Student: The target is a TM2 domain-containing protein from a Cloacimonadota bacterium, possibly just one domain: MEKGKLYLLMGNAERARIFFEINNSDTVRILKGWSYLEEANWENSVKEFSLVSNDTALAITAKRLTQYAAKADKEIVQKNALLSALFSSIVPGGGRFYTGRSGDGLFSFLTVAIPGIVSYIYWKEDRKRAFSIAIGFTAIFYIGDIYGSFVSAEEFNKVKKKEYIEEIEKELHIKERFIK

The starting minibinder is: MTEEERRRRRRERREEALEEFARKFGERIFETFLLMQSGGPRTPENDRQHEELRRMQRDFLRDFLAE

Predicted complex (target, then binder):
Amino acid sequence: MEKGKLYLLMGNAERARIFFEINNSDTVRILKGWSYLEEANWENSVKEFSLVSNDTALAITAKRLTQYAAKADKEIVQKNALLSALFSSIVPGGGRFYTGRSGDGLFSFLTVAIPGIVSYIYWKEDRKRAFSIAIGFTAIFYIGDIYGSFVSAEEFNKVKKKEYIEEIEKELHIKERFIK
Amino acid sequence: MTEEERRRRRRERREEALEEFARKFGERIFETFLLMQSGGPRTPENDRQHEELRRMQRDFLRDFLAE
Repeated sequence: MEKGKLYLLMGNAERARIFFEINNSDTVRILKGWSYLEEANWENSVKEFSLVSNDTALAITAKRLTQYAAKADKEIVQKNALLSALFSSIVPGGGRFYTGRSGDGLFSFLTVAIPGIVSYIYWKEDRKRAFSIAIGFTAIFYIGDIYGSFVSAEEFNKVKKKEYIEEIEKELHIKERFIK
Repeated sequence: MTEEERRRRRRERREEALEEFARKFGERIFETFLLMQSGGPRTPENDRQHEELRRMQRDFLRDFLAE
């Protein structure tokens, strides 16, 4: 049990659960459920919390944890990473606006647009070598923006899940009560 | 001043703006690419880099669009 708590503090929930499998106490069931909850594995966390039955105070805590986990999909705002990438493919920086990072979106737009304008000017002036260089950088930045917009949505989702888990800890003090 | 002379001066100013931007931006190409593919939250260093590059973009647009 103490080694399992150490791995939870280190952020290794999967290894922590190995040390929790040997014991079926209400405390261990809460710790195992919490390990799933920290991974945003709401379904398995609820399964473990439902097994808490012997200690009345721990059963109350487990019920509250179950309520938070059951509401997680409804309460946590999430963004679609493929949709974010699609928006950026239509207009450079579009995915960054979708994920609420408008300053980054404007930066990305200009970072693609300026080399694009430069490449167009070189093409009209029949400067083929300069055109090829400018359009090459435009394409590289365009692809980089699409990828970054995909990652931006994934990061938004990770932050929102982390904020929800931190709200649960702030309300129920699981780490203070059971791990420290 | 003739219309042709006015067009020539505008073209010269735009070429100078392009060259200045290309010189400054070229020194930061890898930094710019790393910021473009980044989707994570900004660190203080990334904020500084982002602000410097935005200043360069703003300066270019001002100079390029000037009459």

How does it sit?

Tutor: Every structure and binding effect here is computed, not measured. Two binder helices lie across a largely hydrophobic target surface that includes Phe107, Ile114 and Phe141. The loop between them reaches the target's charged Arg101 and Asp104. We compare each mutant with the parent sequence, meaning the best design so far.

Student: Is Arg54 to Lys likely to make the binder stickier?

Tutor: No, likely unchanged, so the parent stays. Either side chain rests its hydrocarbon stem against target Phe107 from the second helix.

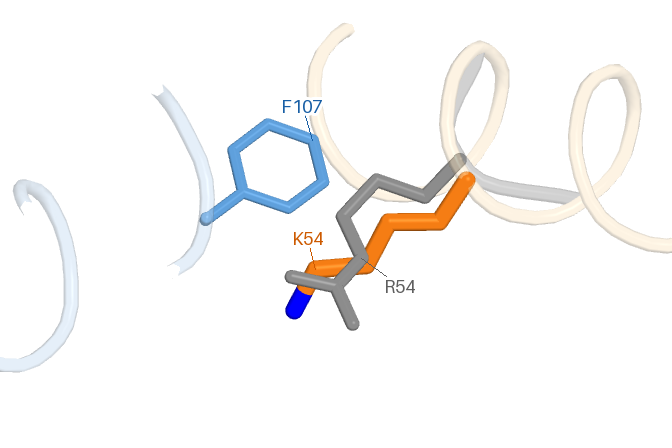
Arg54 to Lys beside target Phe107, with the old side chain gray, the new one orange and the target blue. In every panel, a dashed line is a polar contact in that particular model; the text counts only contacts that most of the models share.

Student: Would combining Glu15 to Leu, Arg54 to Lys and Gln57 to Pro outcompete the parent?

Tutor: It is predicted to lose badly, with no reliable placement. Binder Gln57 hydrogen-bonds to target Thr111 and touches Phe107, Leu110 and Ile114. Proline would forfeit that bond and could distort the second helix, though its effect isn't isolated.

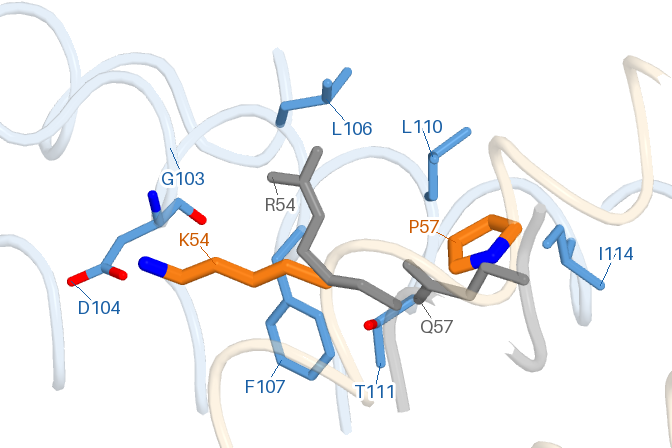
Gln57 to Pro and Arg54 to Lys near target Phe107, Leu110 and Thr111.

Student: With Thr32 to Asn, His50 to Glu and Arg54 to Ile, is binding more or less avid?

Tutor: More avid, by prediction, and this becomes the parent sequence. Binder Ile54 adds target Leu106 to the Phe107 contact, suiting that greasy patch. Glu50 hydrogen-bonds to the backbone of target Asp104 despite their like charges, while Asn32 gives up threonine's contact with target Phe141. No single substitution can take the credit.

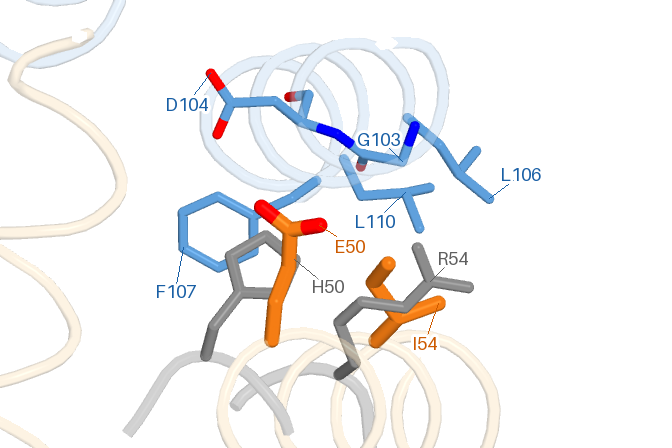
His50 to Glu and Arg54 to Ile beside target Asp104, Leu106 and Phe107.

Student: Is binding impaired by Arg11 to Ile, Pro41 to Ser and Glu50 to Arg?

Tutor: Yes, severely in the model. Binder Arg50 keeps target Phe107 but loses the backbone bond, Ser41 lacks proline's contact with target Glu155, and Ile11 only grazes target Arg127. Binder Arg42 also loses its salt bridge to target Asp104, so the damage may be shared.

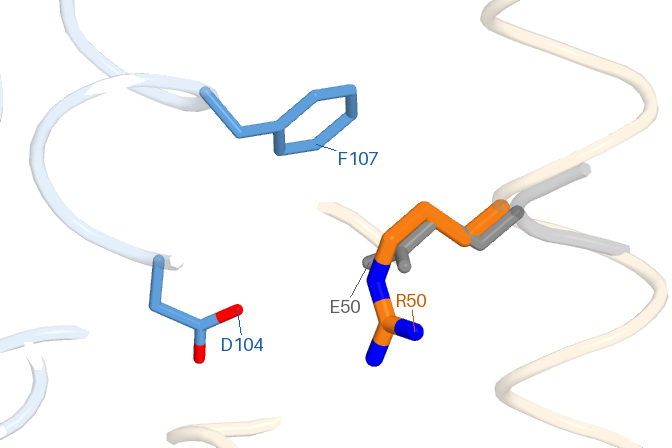
Glu50 to Arg near target Asp104 and Phe107.

Student: Hypothetically, would Phe64 to Tyr make binding worse or better?

Tutor: Much worse, the prediction says, leaving no dependable pose. Binder Phe64, late in the second helix, lies against target Val118 and Ile121. Tyrosine adds only a hydroxyl, which this nonpolar spot may accommodate poorly.

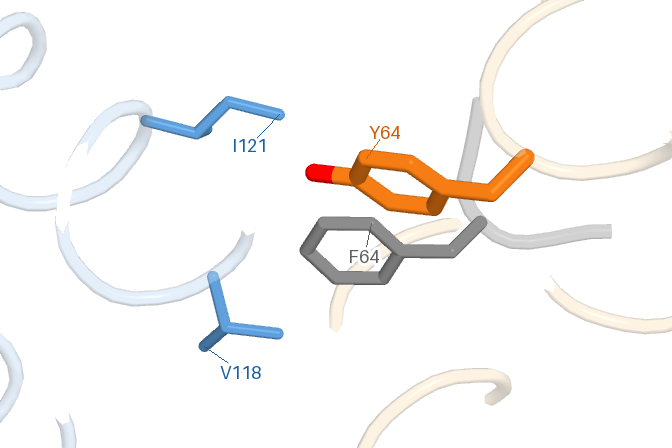
Phe64 to Tyr beside target Val118 and Ile121.

Student: How would you classify Ser38 to Thr?

Tutor: Neutral for predicted affinity, so it isn't kept. At the end of the first helix, either residue merely brushes target Gly148 and Val151, so an extra methyl probably has little to grip.

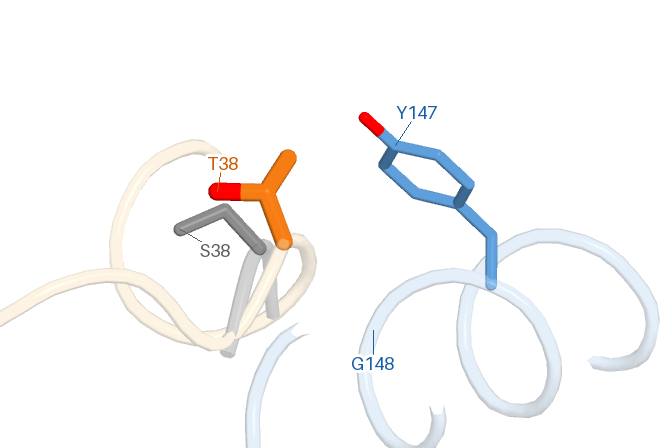
Ser38 to Thr near target Tyr147 and Gly148.

Student: Are Arg11 to Glu, Pro41 to Ala and Phe64 to Glu likely to make it stickier?

Tutor: No, likely far less sticky, and the binder finds no clear position. Glu11 could ease repulsion from target Arg127, but Glu64 would put a charge against target Val118 and Ile121. That is a plausible culprit, though Ala41 also alters the loop.

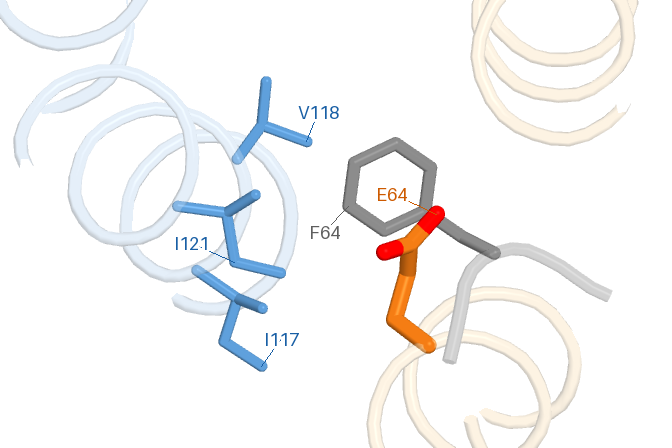
Phe64 to Glu near target Ile117, Val118 and Ile121.

Student: Would Ser38 to Ala, Gly39 to Leu and Ile54 to Arg together beat the parent?

Tutor: They are expected to lose heavily, without a trustworthy pose. Binder Gly39 bonds to target Arg101 through its backbone, perhaps in a shape leucine resists. Arg54 also removes the isoleucine touching target Leu106, so the cause stays uncertain.

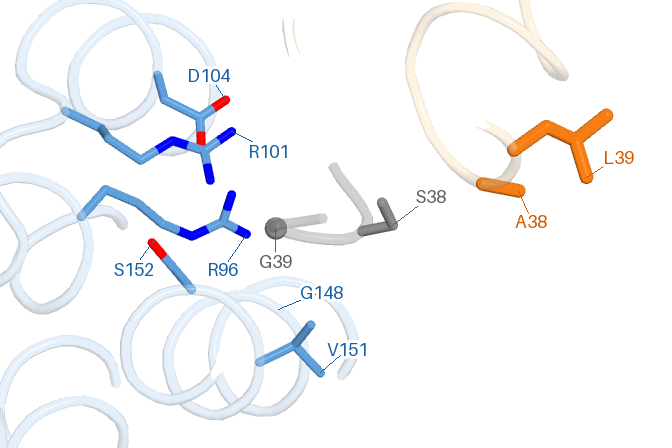
Gly39 to Leu and Ser38 to Ala near target Arg96, Arg101 and Val151.

Student: Does the Asp47 to Glu mutant bind more or less avidly?

Tutor: About equally, as modelled, and the parent stands. In this pose neither acid makes lasting contact with the target from the second helix.

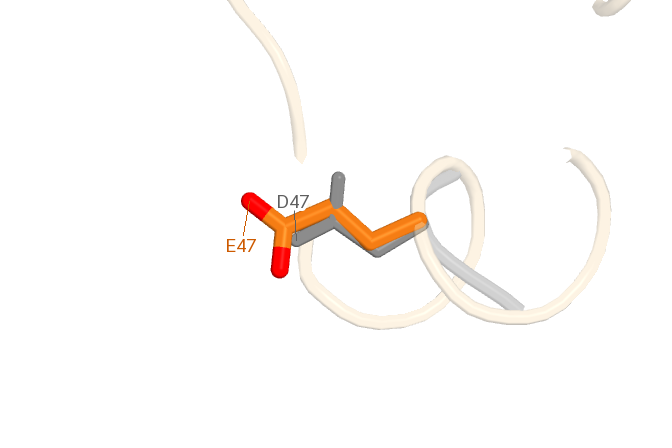
Asp47 to Glu, with no target residue near enough to draw.

Student: Do Phe21 to Ile, Arg42 to Lys and Phe60 to Met impair binding?

Tutor: Yes, the predicted impairment is large, and the docking becomes uncertain. Both binder phenylalanines cover target Ile114, and Arg42 pairs with target Asp104. The replacements preserve greasiness and charge, which suggests shape matters at one or more of these positions.

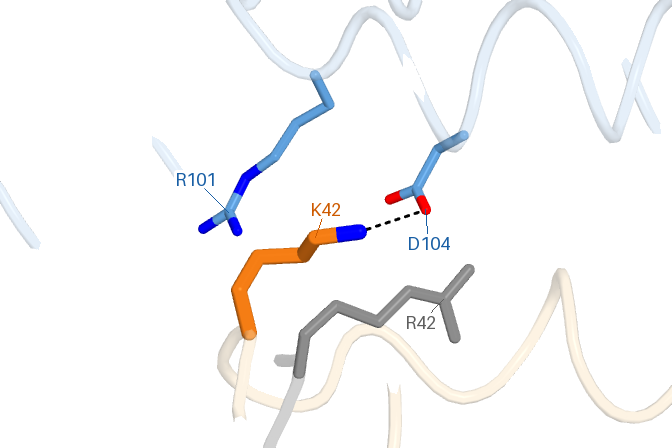
Arg42 to Lys beside target Arg101 and Asp104.

Student: Would Leu61 to Ser be worse or better?

Tutor: Far worse by computation, with no convincing pose. Leu61, in the second helix, meets target Ile114. Small, polar serine probably leaves that hydrophobic surface uncovered.

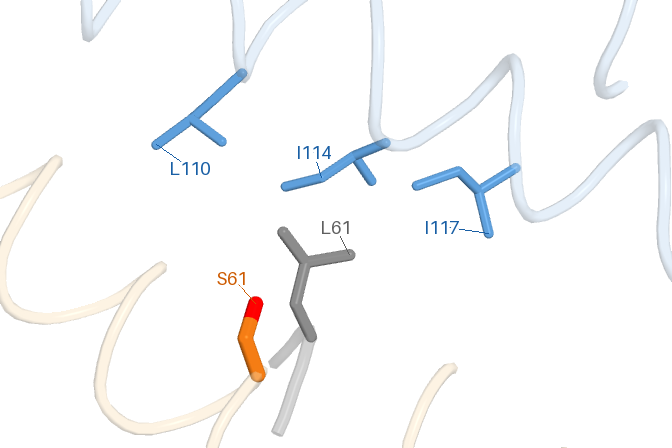
Leu61 to Ser near target Leu110, Ile114 and Ile117.

Student: Is Glu27 to Pro affinity-enhancing, affinity-reducing or neutral?

Tutor: Strongly enhancing in the prediction, and it becomes the parent sequence. Neither residue holds the target itself, but contacts elsewhere change. Binder Ile29 gains target Phe107, Phe30 gains target Phe141 and Arg11 gains target Glu125, while the loop glycines lose their bonds to target Arg101. I infer that proline bends the first helix into a closer fit.

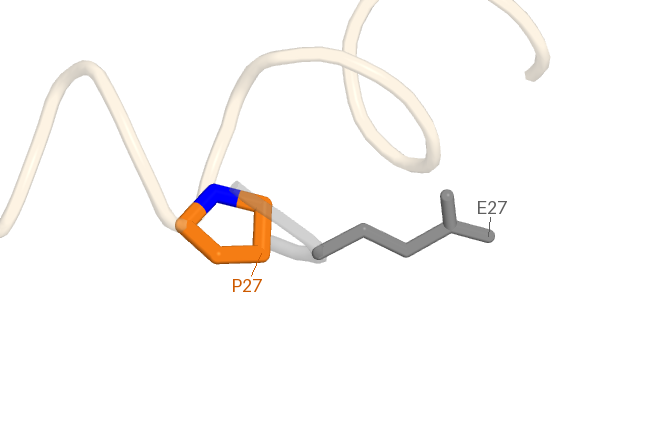
Glu27 to Pro, with no target residue within drawing range.

Student: Are Arg14 to His, Phe64 to Val and Leu65 to Val likely to add stickiness?

Tutor: No, they likely reduce it greatly. The binder shifts, His14 lacks arginine's salt bridge to target Glu125, and Val64 no longer reaches target Val118. Val65, like leucine, makes only glancing contact. Shorter side chains may anchor this end less well.

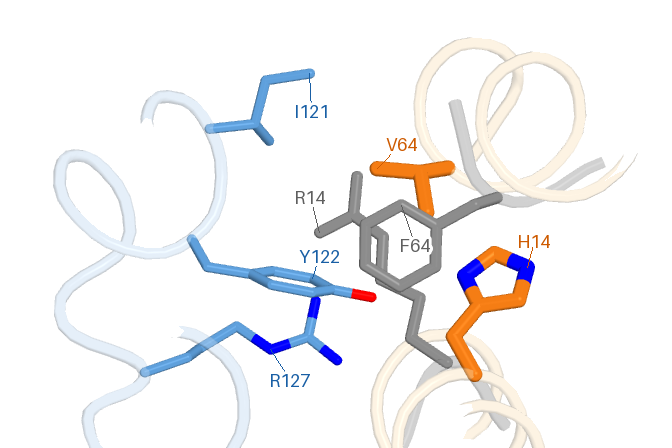
Phe64 to Val and Arg14 to His near target Ile121, Tyr122 and Arg127.

Student: Would Gly40 to Leu outcompete the parent?

Tutor: Plausibly not; they look evenly matched, so glycine stays. This loop position has no stable target contact either way, and a new bond from binder Gln37 to target Arg96 brings no evident gain.

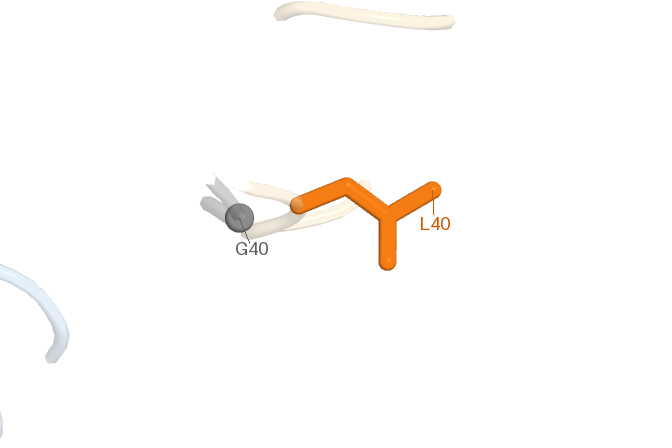
Gly40 to Leu, with no target residue close enough to show.

Student: Does Glu50 to Trp bind more or less avidly?

Tutor: Much less avidly, according to the model. Tryptophan still touches target Phe107 but loses the bond to the target's Asp104 backbone. Binder Ile29 and Phe30 also leave target Phe107 and Phe141, so the bulky ring may unseat the wider interface.

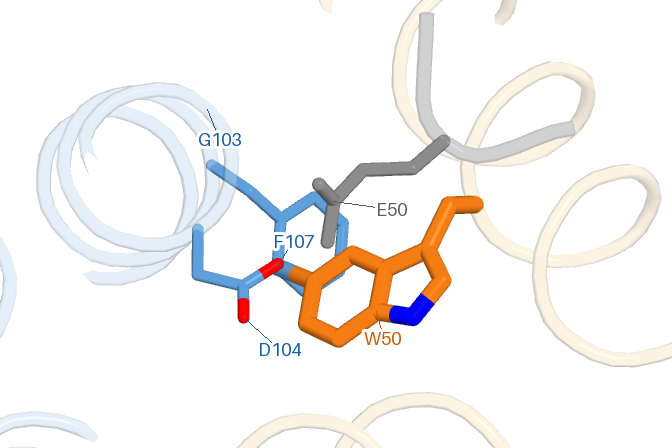
Glu50 to Trp beside target Gly103, Asp104 and Phe107.

Student: Is binding impaired by Arg14 to Gln, Gly39 to Ser and Glu50 to Lys?

Tutor: Yes, sharply in the prediction. Binder Lys50 forms a salt bridge with target Asp104, but lacks the backbone bond and sits near positive target Arg101. Gln14 loses the bridge to target Glu125, while Ser39 settles against target Val151. An attractive new charge pair evidently need not rescue a mutant.

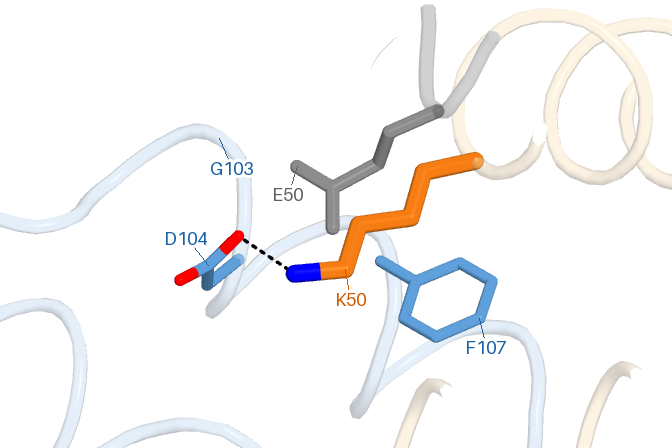
Glu50 to Lys beside target Gly103, Asp104 and Phe107.

Student: Would Met36 to Leu, Arg42 to Val and Leu65 to Ser be worse or better?

Tutor: Expected binding is far worse. Binder Leu36 moves from target Phe107 toward Thr111 and Phe141, and Ser65 loses a faint touch on target Ile117. Val42 cannot form arginine's salt bridge with target Asp104, a possible but unisolated cause.

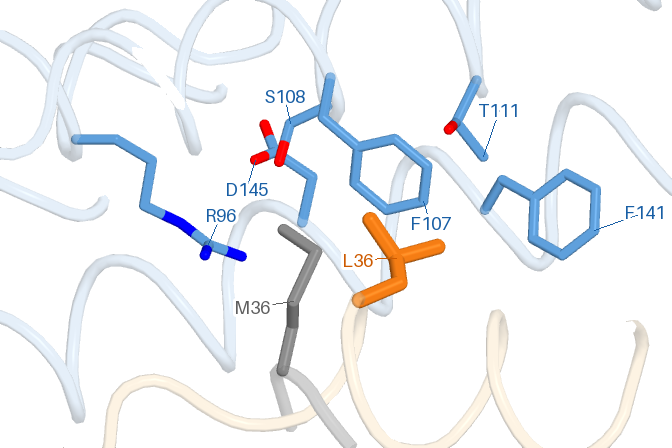
Met36 to Leu among target Arg96, Phe107, Thr111 and Phe141.

Student: How do Arg11 to Trp, Gly39 to Lys and Gln57 to Asn classify?

Tutor: As strongly reducing predicted affinity. Binder Trp11 spreads over target Ile121 and Tyr122, but Arg14 loses its bridge to target Glu125. Lys39 only skims target Glu155. Asn57, shorter than glutamine, misses target Thr111, Phe107 and Leu110, which may outweigh the tryptophan's gains.

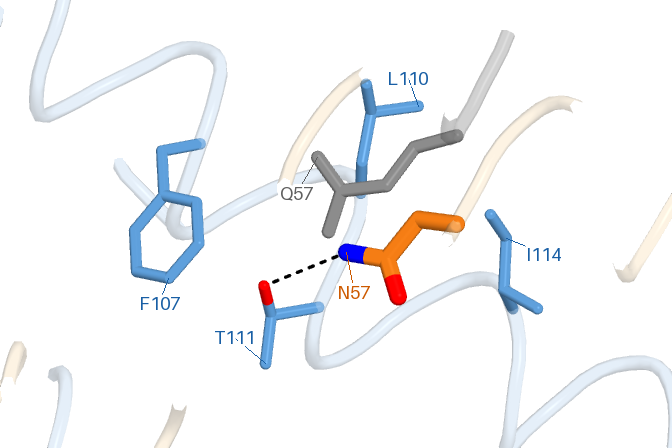
Gln57 to Asn near target Phe107, Leu110, Thr111 and Ile114.

Student: Which design comes out best?

Tutor: The one carrying Thr32 to Asn, His50 to Glu, Arg54 to Ile and Glu27 to Pro, predicted to bind far better than the start: MTEEERRRRRRERREEALEEFARKFGPRIFENFLLMQSGGPRTPENDRQEEELIRMQRDFLRDFLAE

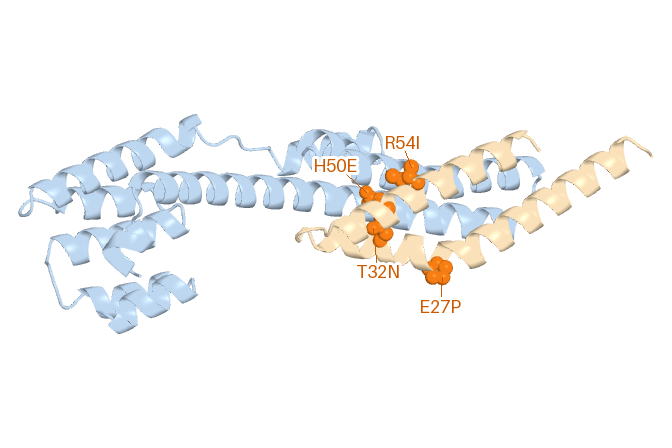
The final complex, with the target pale blue, the binder pale orange and the changed side chains as orange spheres.

Student: What does this target want from a binder?

Tutor: The predictions favor hydrophobic cover along the target's Leu106, Phe107, Ile114, Val118 and Ile121, supplied by binder Phe21, Ile54, Phe60, Leu61 and Phe64. They favor Pro27, which seems to position binder Ile29 and Phe30 against target Phe107 and Phe141.

Among polar contacts, they favor binder Glu50 at the backbone of target Asp104. Binder Gln57 reaching target Thr111, Arg42 pairing with target Asp104 and Arg14 pairing with target Glu125 also look worth keeping, though those were only changed in combinations.

Conservative swaps at binder positions 38 and 47, or leucine at 40, make little predicted difference. The clearest things to avoid are serine at 61, tyrosine at 64 and tryptophan at 50, each heavily penalized in the predictions on its own.